The target is subunit 2 of the eukaryotic H/ACA ribonucleoprotein complex, which converts uridine to pseudouridine in RNA. The site spans a loop near its N terminus, a helix bearing both nonpolar and charged side chains, and its hydrophobic C-terminal end.

Target sequence: MQKVEAPRIKPSPIADAKLQTKILDLLRQALNYKQLKKGANEVLKNLDKGICELVILAADCDPIEIVANIPIKCEEKNVSYCFVSTQASLGRACGISRPVVAASIVQSEGSQLRTQIIEMKDLIDQLFI

The binder is a 63-residue minibinder that meets this site with two helices.

Starting sequence: NMIEFNKQQFELRKAAVIKMGEDLLRGSGSEEARRKAEKLFSSAEKIAKLRKKKIARLEKLLQ

All structures and outcomes here come from computation rather than measurement. Each round makes one or more substitutions in the template, the best design so far, and is judged against it.

## Round 1: position 58

The p.Leu58Val variant, set against the starting template, is predicted to be a stronger binder. Leu58, late in the binder's second helix, rests against target Asp125 and Ile129. The shorter valine keeps both and adds target Gln126, while binder Lys54 and Leu61 reach target Phe128 and Asp122, respectively. Less bulk may let this end of the helix settle closer. The variant becomes the template.

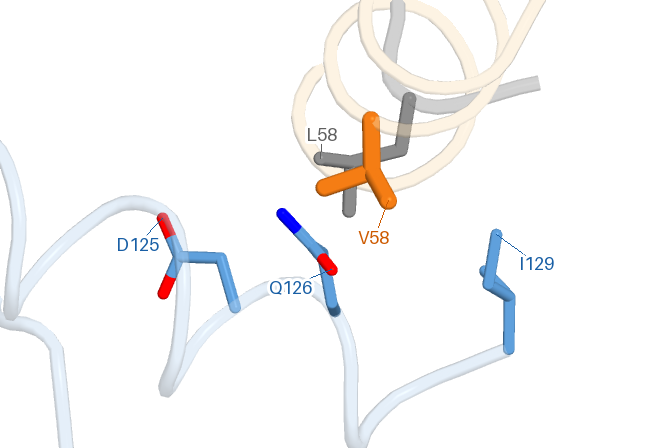
The p.Leu58Val substitution, with the old side chain gray, the new one orange, and target Asp125, Gln126 and Ile129 blue. The close-ups each come from a single predicted structure, whose polar contacts are dashed; the text follows the consensus of the predictions, so the two can differ.

## Round 2: positions 12, 46, 54 and 59

Per the model, combining p.Leu12Phe, p.Lys46Glu, p.Lys54Thr and p.Glu59Met probably lowers affinity sharply. In the template, Lys46 hydrogen-bonds to the backbone of target Glu76, and Lys54 forms a salt bridge with target Glu75. Losing positive charge beside these acids is a plausible cause, but the variant cannot be placed reliably and no substitution is isolated. The template stays.

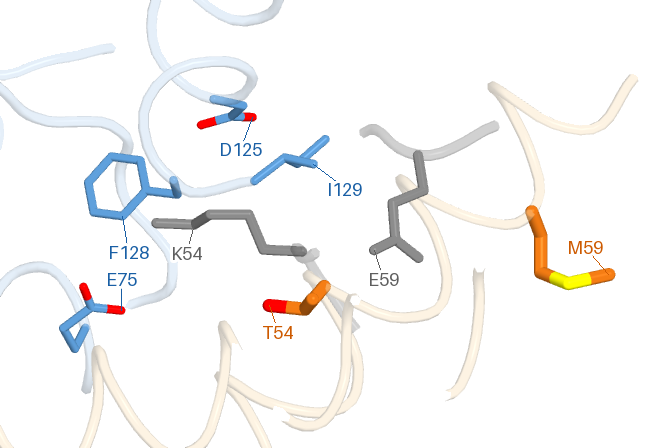
The p.Lys54Thr and p.Glu59Met substitutions with target Glu75, Asp125, Phe128 and Ile129.

## Round 3: position 12

Carrying p.Leu12Ala, the binder falls far short of the template in predicted binding. Leu12, in the binder's first helix, lies against target Pro7. No dependable pose emerges for the variant, but alanine's methyl group is presumably too small to cover the proline ring. Leucine is retained.

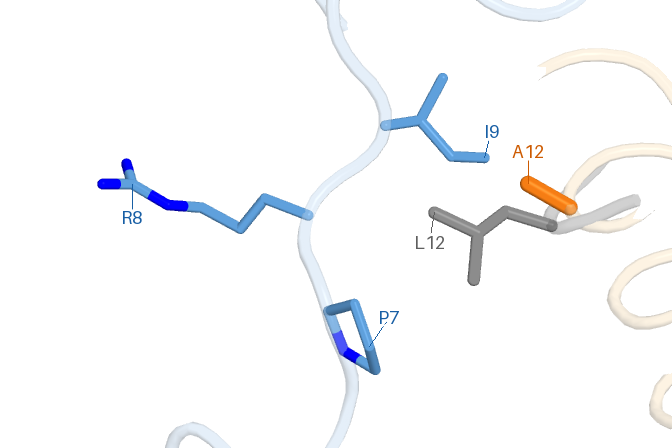
The p.Leu12Ala variant laid onto the template's pose, with target Pro7, Arg8 and Ile9.

## Round 4: position 3

The p.Ile3Tyr variant shows improved binding in the model. Near the start of the first helix, tyrosine touches target Ile129 as isoleucine does, while binder Arg51 loses its salt bridge to target Glu75. These contacts do not explain the gain. Tyr3 is carried forward.

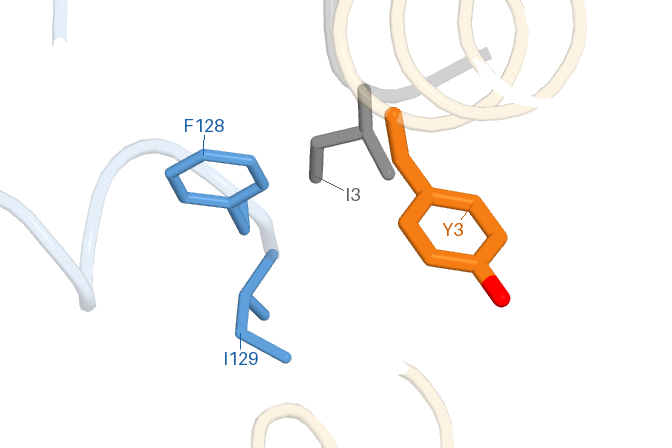
The p.Ile3Tyr substitution with target Phe128 and Ile129.

## Round 5: position 47

With p.Ile47Ala, the binder is predicted to rank above the template. Ile47, in the binder's second helix, lies against target Glu75 and Glu76; alanine keeps these and adds target Ile72.

Binder Phe10, Leu12 and Val17 also gain contact with target Ile72, Ile9 and Asn69, respectively, although binder Tyr3 and Asn6 give up contacts. A small side chain here probably lets both helices sit closer to the target helix. Ala47 enters the template.

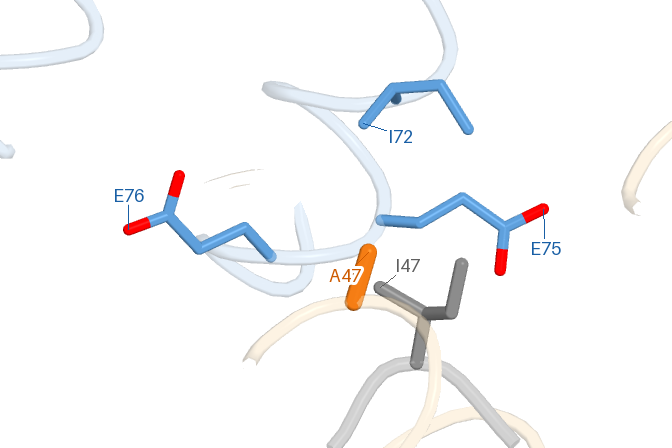
The p.Ile47Ala substitution with target Ile72, Glu75 and Glu76.

## Round 6: positions 5, 12, 13 and 50

In the variant combining p.Phe5Leu, p.Leu12Trp, p.Arg13Gln and p.Leu50Lys, the predicted hold on the target is weaker. Binder Arg13 hydrogen-bonds to target Tyr81 and the backbone of target Lys10 and Ser12. The shorter glutamine loses these bonds, though it still touches target Pro71 and Ile72.

Binder Leu5 makes no lasting contact, Trp12 keeps only target Arg8, and binder Gln9 loses its bonds to the target backbone. Lys50 trades packing on target Glu76 for a backbone hydrogen bond. A looser grip on the N-terminal loop seems the likely cost, though no single substitution can be blamed. None is kept.

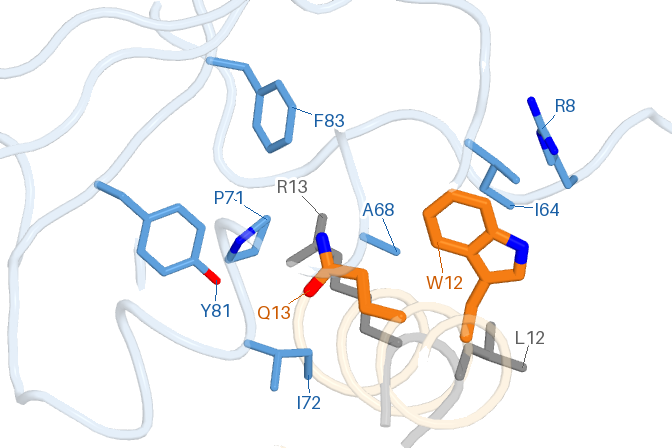
The p.Arg13Gln and p.Leu12Trp substitutions with target residues including Arg8, Pro71, Ile72 and Tyr81.

## Round 7: position 10

Set against the template, p.Phe10Ala is a weaker binder by prediction. From the first helix, Phe10 covers target Ile72 and Glu75, whereas alanine makes no persistent contact. New interactions elsewhere, including a salt bridge from binder Arg13 to target Glu75, apparently cannot offset the missing ring and the loop contacts lost by binder Gln9 and Leu12. Phe10 stays.

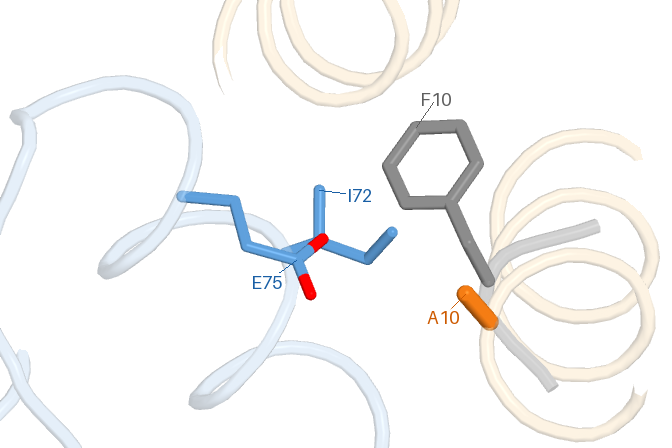
The p.Phe10Ala substitution with target Ile72 and Glu75.

## Round 8: position 39

Per the model, p.Lys39His probably boosts affinity. This second-helix position exchanges a salt bridge with target Asp48 for a hydrogen bond to target Lys73. Farther along, binder Lys54 and Val58 pick up target Phe128 and Asp125, and binder Arg51 goes from ion pairing with target Glu75 to simple packing. A largely neutral ring may suit the neighbourhood of target Lys73 better than another positive charge. His39 is carried forward.

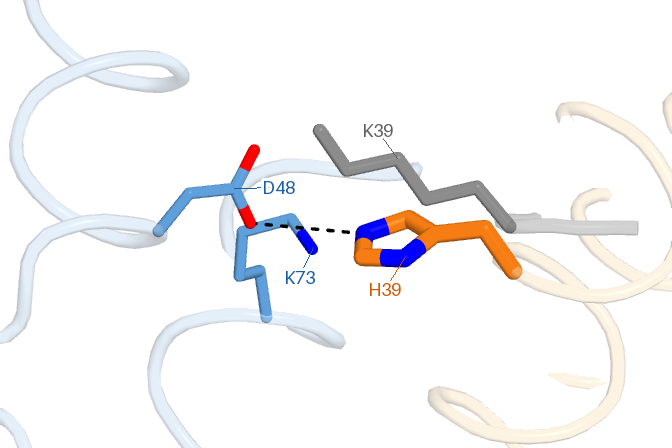
The p.Lys39His substitution with target Asp48 and Lys73.

## Round 9: positions 3, 5, 50 and 51

The binder carrying p.Tyr3Ile, p.Phe5Glu, p.Leu50Ala and p.Arg51Phe outperforms the template in predicted binding. Binder Phe51 keeps arginine's contact with target Glu75 and adds target Phe128, a natural partner for an aromatic ring. Ile3, like the tyrosine it replaces, only grazes the target, while Glu5 and Ala50 largely give up their predecessors' packing.

Binder Asn6 moves its hydrogen bond from target Ser12 to the backbone of target Phe128, and binder Val58 leaves target Asp125 and Ile129. The aromatic contact may contribute, but credit belongs to the set, which becomes the template.

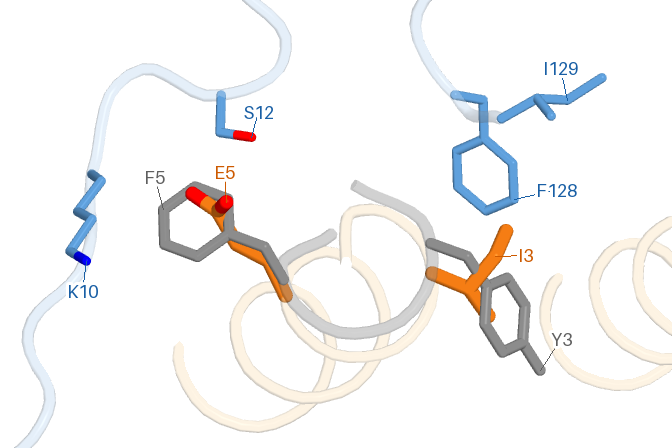
The p.Phe5Glu and p.Tyr3Ile substitutions with target Lys10, Ser12, Phe128 and Ile129.

## Round 10: position 8

The p.Gln8Gly variant shows essentially unchanged binding in the model. Gln8, in the binder's first helix, leans on target Pro7, and glycine loses that contact, which suggests it contributes little. The template keeps glutamine.

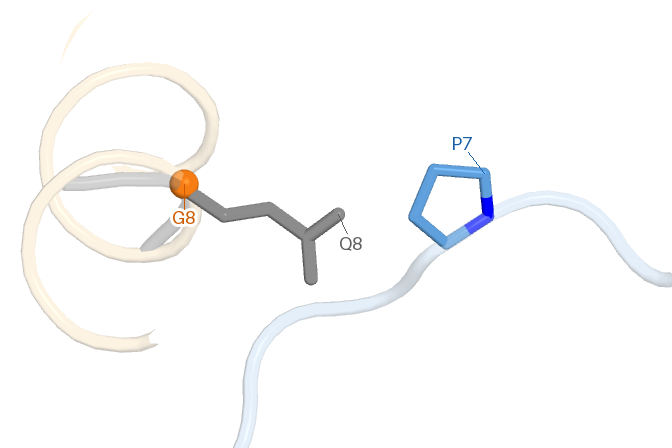
The p.Gln8Gly substitution with target Pro7.

## Round 11: position 39

With p.His39Glu, the binder is expected to rank alongside the template. Binder His39 now hydrogen-bonds to target Asp48 and Lys73, while glutamate holds neither steadily. These bonds therefore seem dispensable, and the gain in round 8 may owe more to removing lysine than to adding histidine. His39 stays.

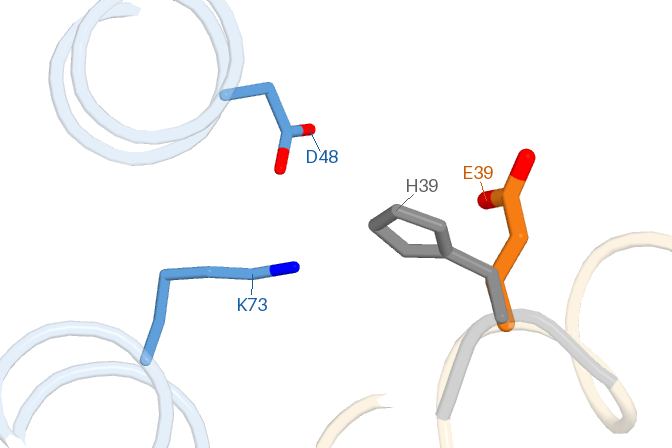
The p.His39Glu substitution with target Asp48 and Lys73.

## Round 12: position 46

In the p.Lys46Tyr variant, the computed hold on the target is about the same. Either side chain reaches from the second helix to lie against target Glu76, so a positive charge appears unnecessary here. The template is unchanged.

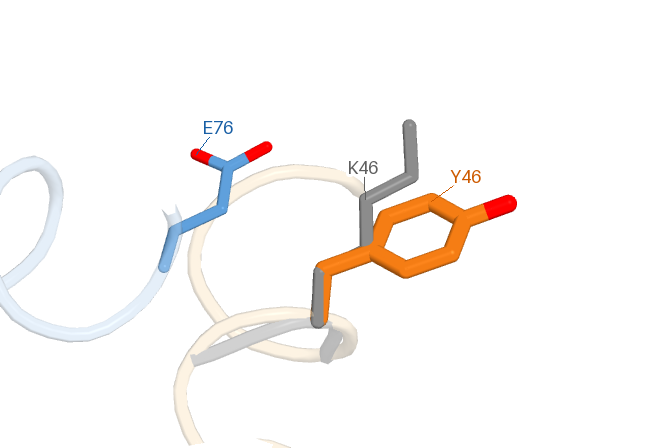
The p.Lys46Tyr substitution with target Glu76.

## Round 13: position 9

The p.Gln9Phe variant is predicted to be a weaker binder than the template. The amide of binder Gln9 hydrogen-bonds to the backbone of target Arg8 and Lys10. Phenylalanine rests on target Lys10 and Ser12 but cannot form those bonds, and exposed backbone probably favors a polar partner. Gln9 is retained.

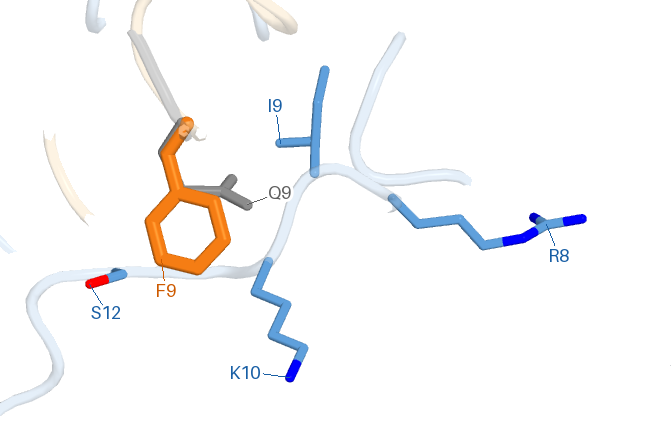
The p.Gln9Phe substitution with target Arg8, Ile9, Lys10 and Ser12.

## Round 14: positions 2, 3, 17 and 47

Per the model, p.Met2Phe, p.Ile3Leu, p.Val17Tyr and p.Ala47His together probably cause a large drop in affinity. In the template, Met2 touches target Ile129, and binder Val17 and Ala47 both sit against target Ile72. Rings at 17 and 47 could crowd the target helix, consistent with round 5, but without a trustworthy pose or separate variants this remains conjecture. The set is discarded.

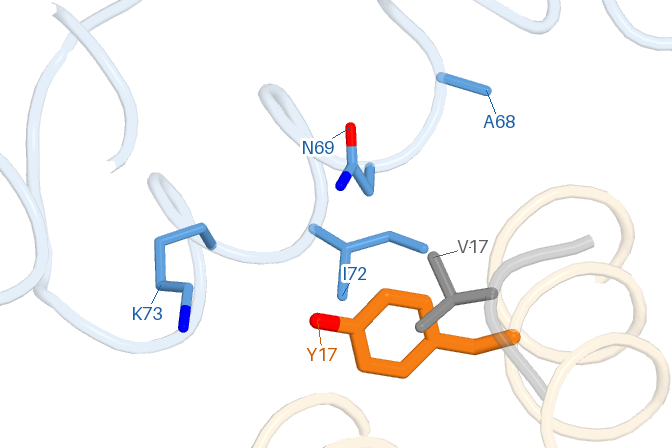
The p.Val17Tyr substitution with target Ala68, Asn69, Ile72 and Lys73.

## Round 15: positions 12, 13, 43 and 54

Carrying p.Leu12Asp, p.Arg13Ile, p.Ser43Gly and p.Lys54Arg, the binder greatly underperforms the template in predicted binding. The template's Leu12 and Arg13 hold the target's N-terminal loop, its Ser43 hydrogen-bonds to target Lys73 and Glu76, and its Lys54 pairs with target Glu75. The variant's placement is uncertain, but of the new side chains only arginine preserves the old chemistry, so several losses may add up. The template stands.

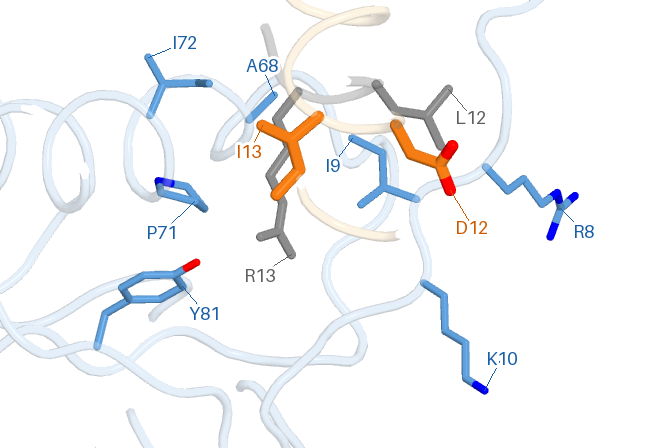
The p.Arg13Ile and p.Leu12Asp substitutions with target residues including Arg8, Ile9, Lys10, Ile72 and Tyr81.

## Round 16: position 5

The p.Glu5Asn variant shows little change in predicted binding. Binder Glu5 only brushes target Lys10 and Ser12, whereas asparagine hydrogen-bonds to that serine. Contact with target Phe128 is gained by binder Met2, while binder Asn6 stops packing there. The new bond may do little more than replace one to water. Glu5 stays.

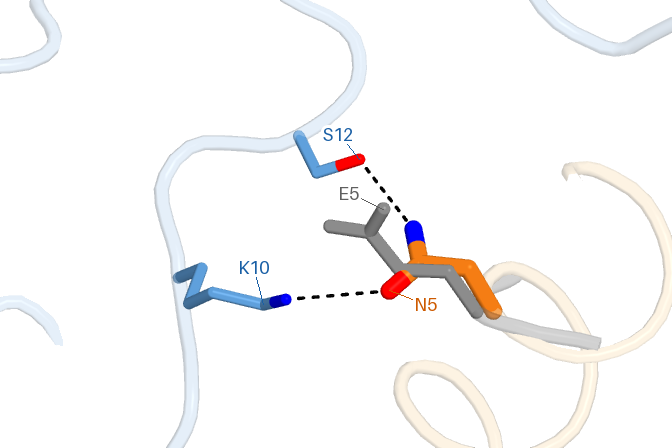
The p.Glu5Asn substitution with target Lys10 and Ser12.

## Round 17: position 12

With p.Leu12Tyr, the binder ranks about level with the template in the prediction. Leucine spans target Pro7, Arg8 and Ile9, and tyrosine keeps the proline and arginine. Taken with round 3, this suggests that the position needs enough bulk to cover the loop more than it needs one exact shape. Leu12 is retained.

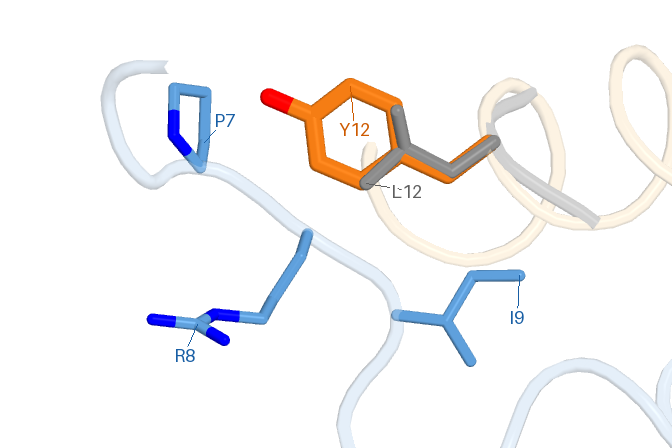
The p.Leu12Tyr substitution with target Pro7, Arg8 and Ile9.

## The resulting design

The best design is the template from round 9, which is predicted to bind far better than the start and has a confidently modelled interface. It carries p.Phe5Glu, p.Lys39His, p.Ile47Ala, p.Leu50Ala, p.Arg51Phe and p.Leu58Val, with position 3 back to isoleucine.

Final sequence: NMIEENKQQFELRKAAVIKMGEDLLRGSGSEEARRKAEHLFSSAEKAAKAFKKKIARVEKLLQ

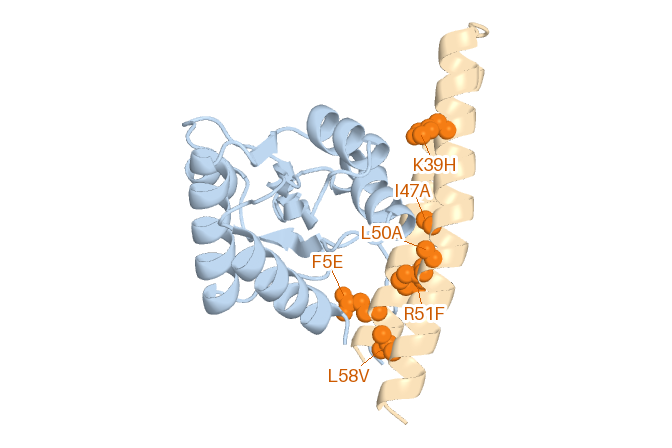
The whole final complex, with the target pale blue, the binder pale orange and side chains that differ from the start as orange spheres.

On the binder's first helix, the predictions favor long hydrogen-bonding side chains facing the backbone of the target's N-terminal loop: Gln9 and probably Arg13, though the latter is changed only in combinations. Beside them they favor a bulky residue at 12, leucine or tyrosine, over target Pro7, and a phenylalanine ring at 10 against target Ile72 and Glu75.

On the second helix they favor compact residues, alanine at 47 and valine at 58, and histidine or glutamate over lysine at 39. Binder Ser43, Phe51 and Lys54 supply a polar group for target Lys73 and Glu76, a ring for target Phe128 and a positive charge for target Glu75, respectively, although none is tested alone. Binder positions 5, 8 and 46 appear more tolerant.

The predictions disfavor trimming binder positions 10 or 12 to alanine and replacing the amide at 9 with a nonpolar ring. Less certainly, since the evidence comes from combined substitutions, they also disfavor removing Arg13, stripping positive charge from the face opposite target Glu75 and Glu76, and placing large rings at 17 and 47.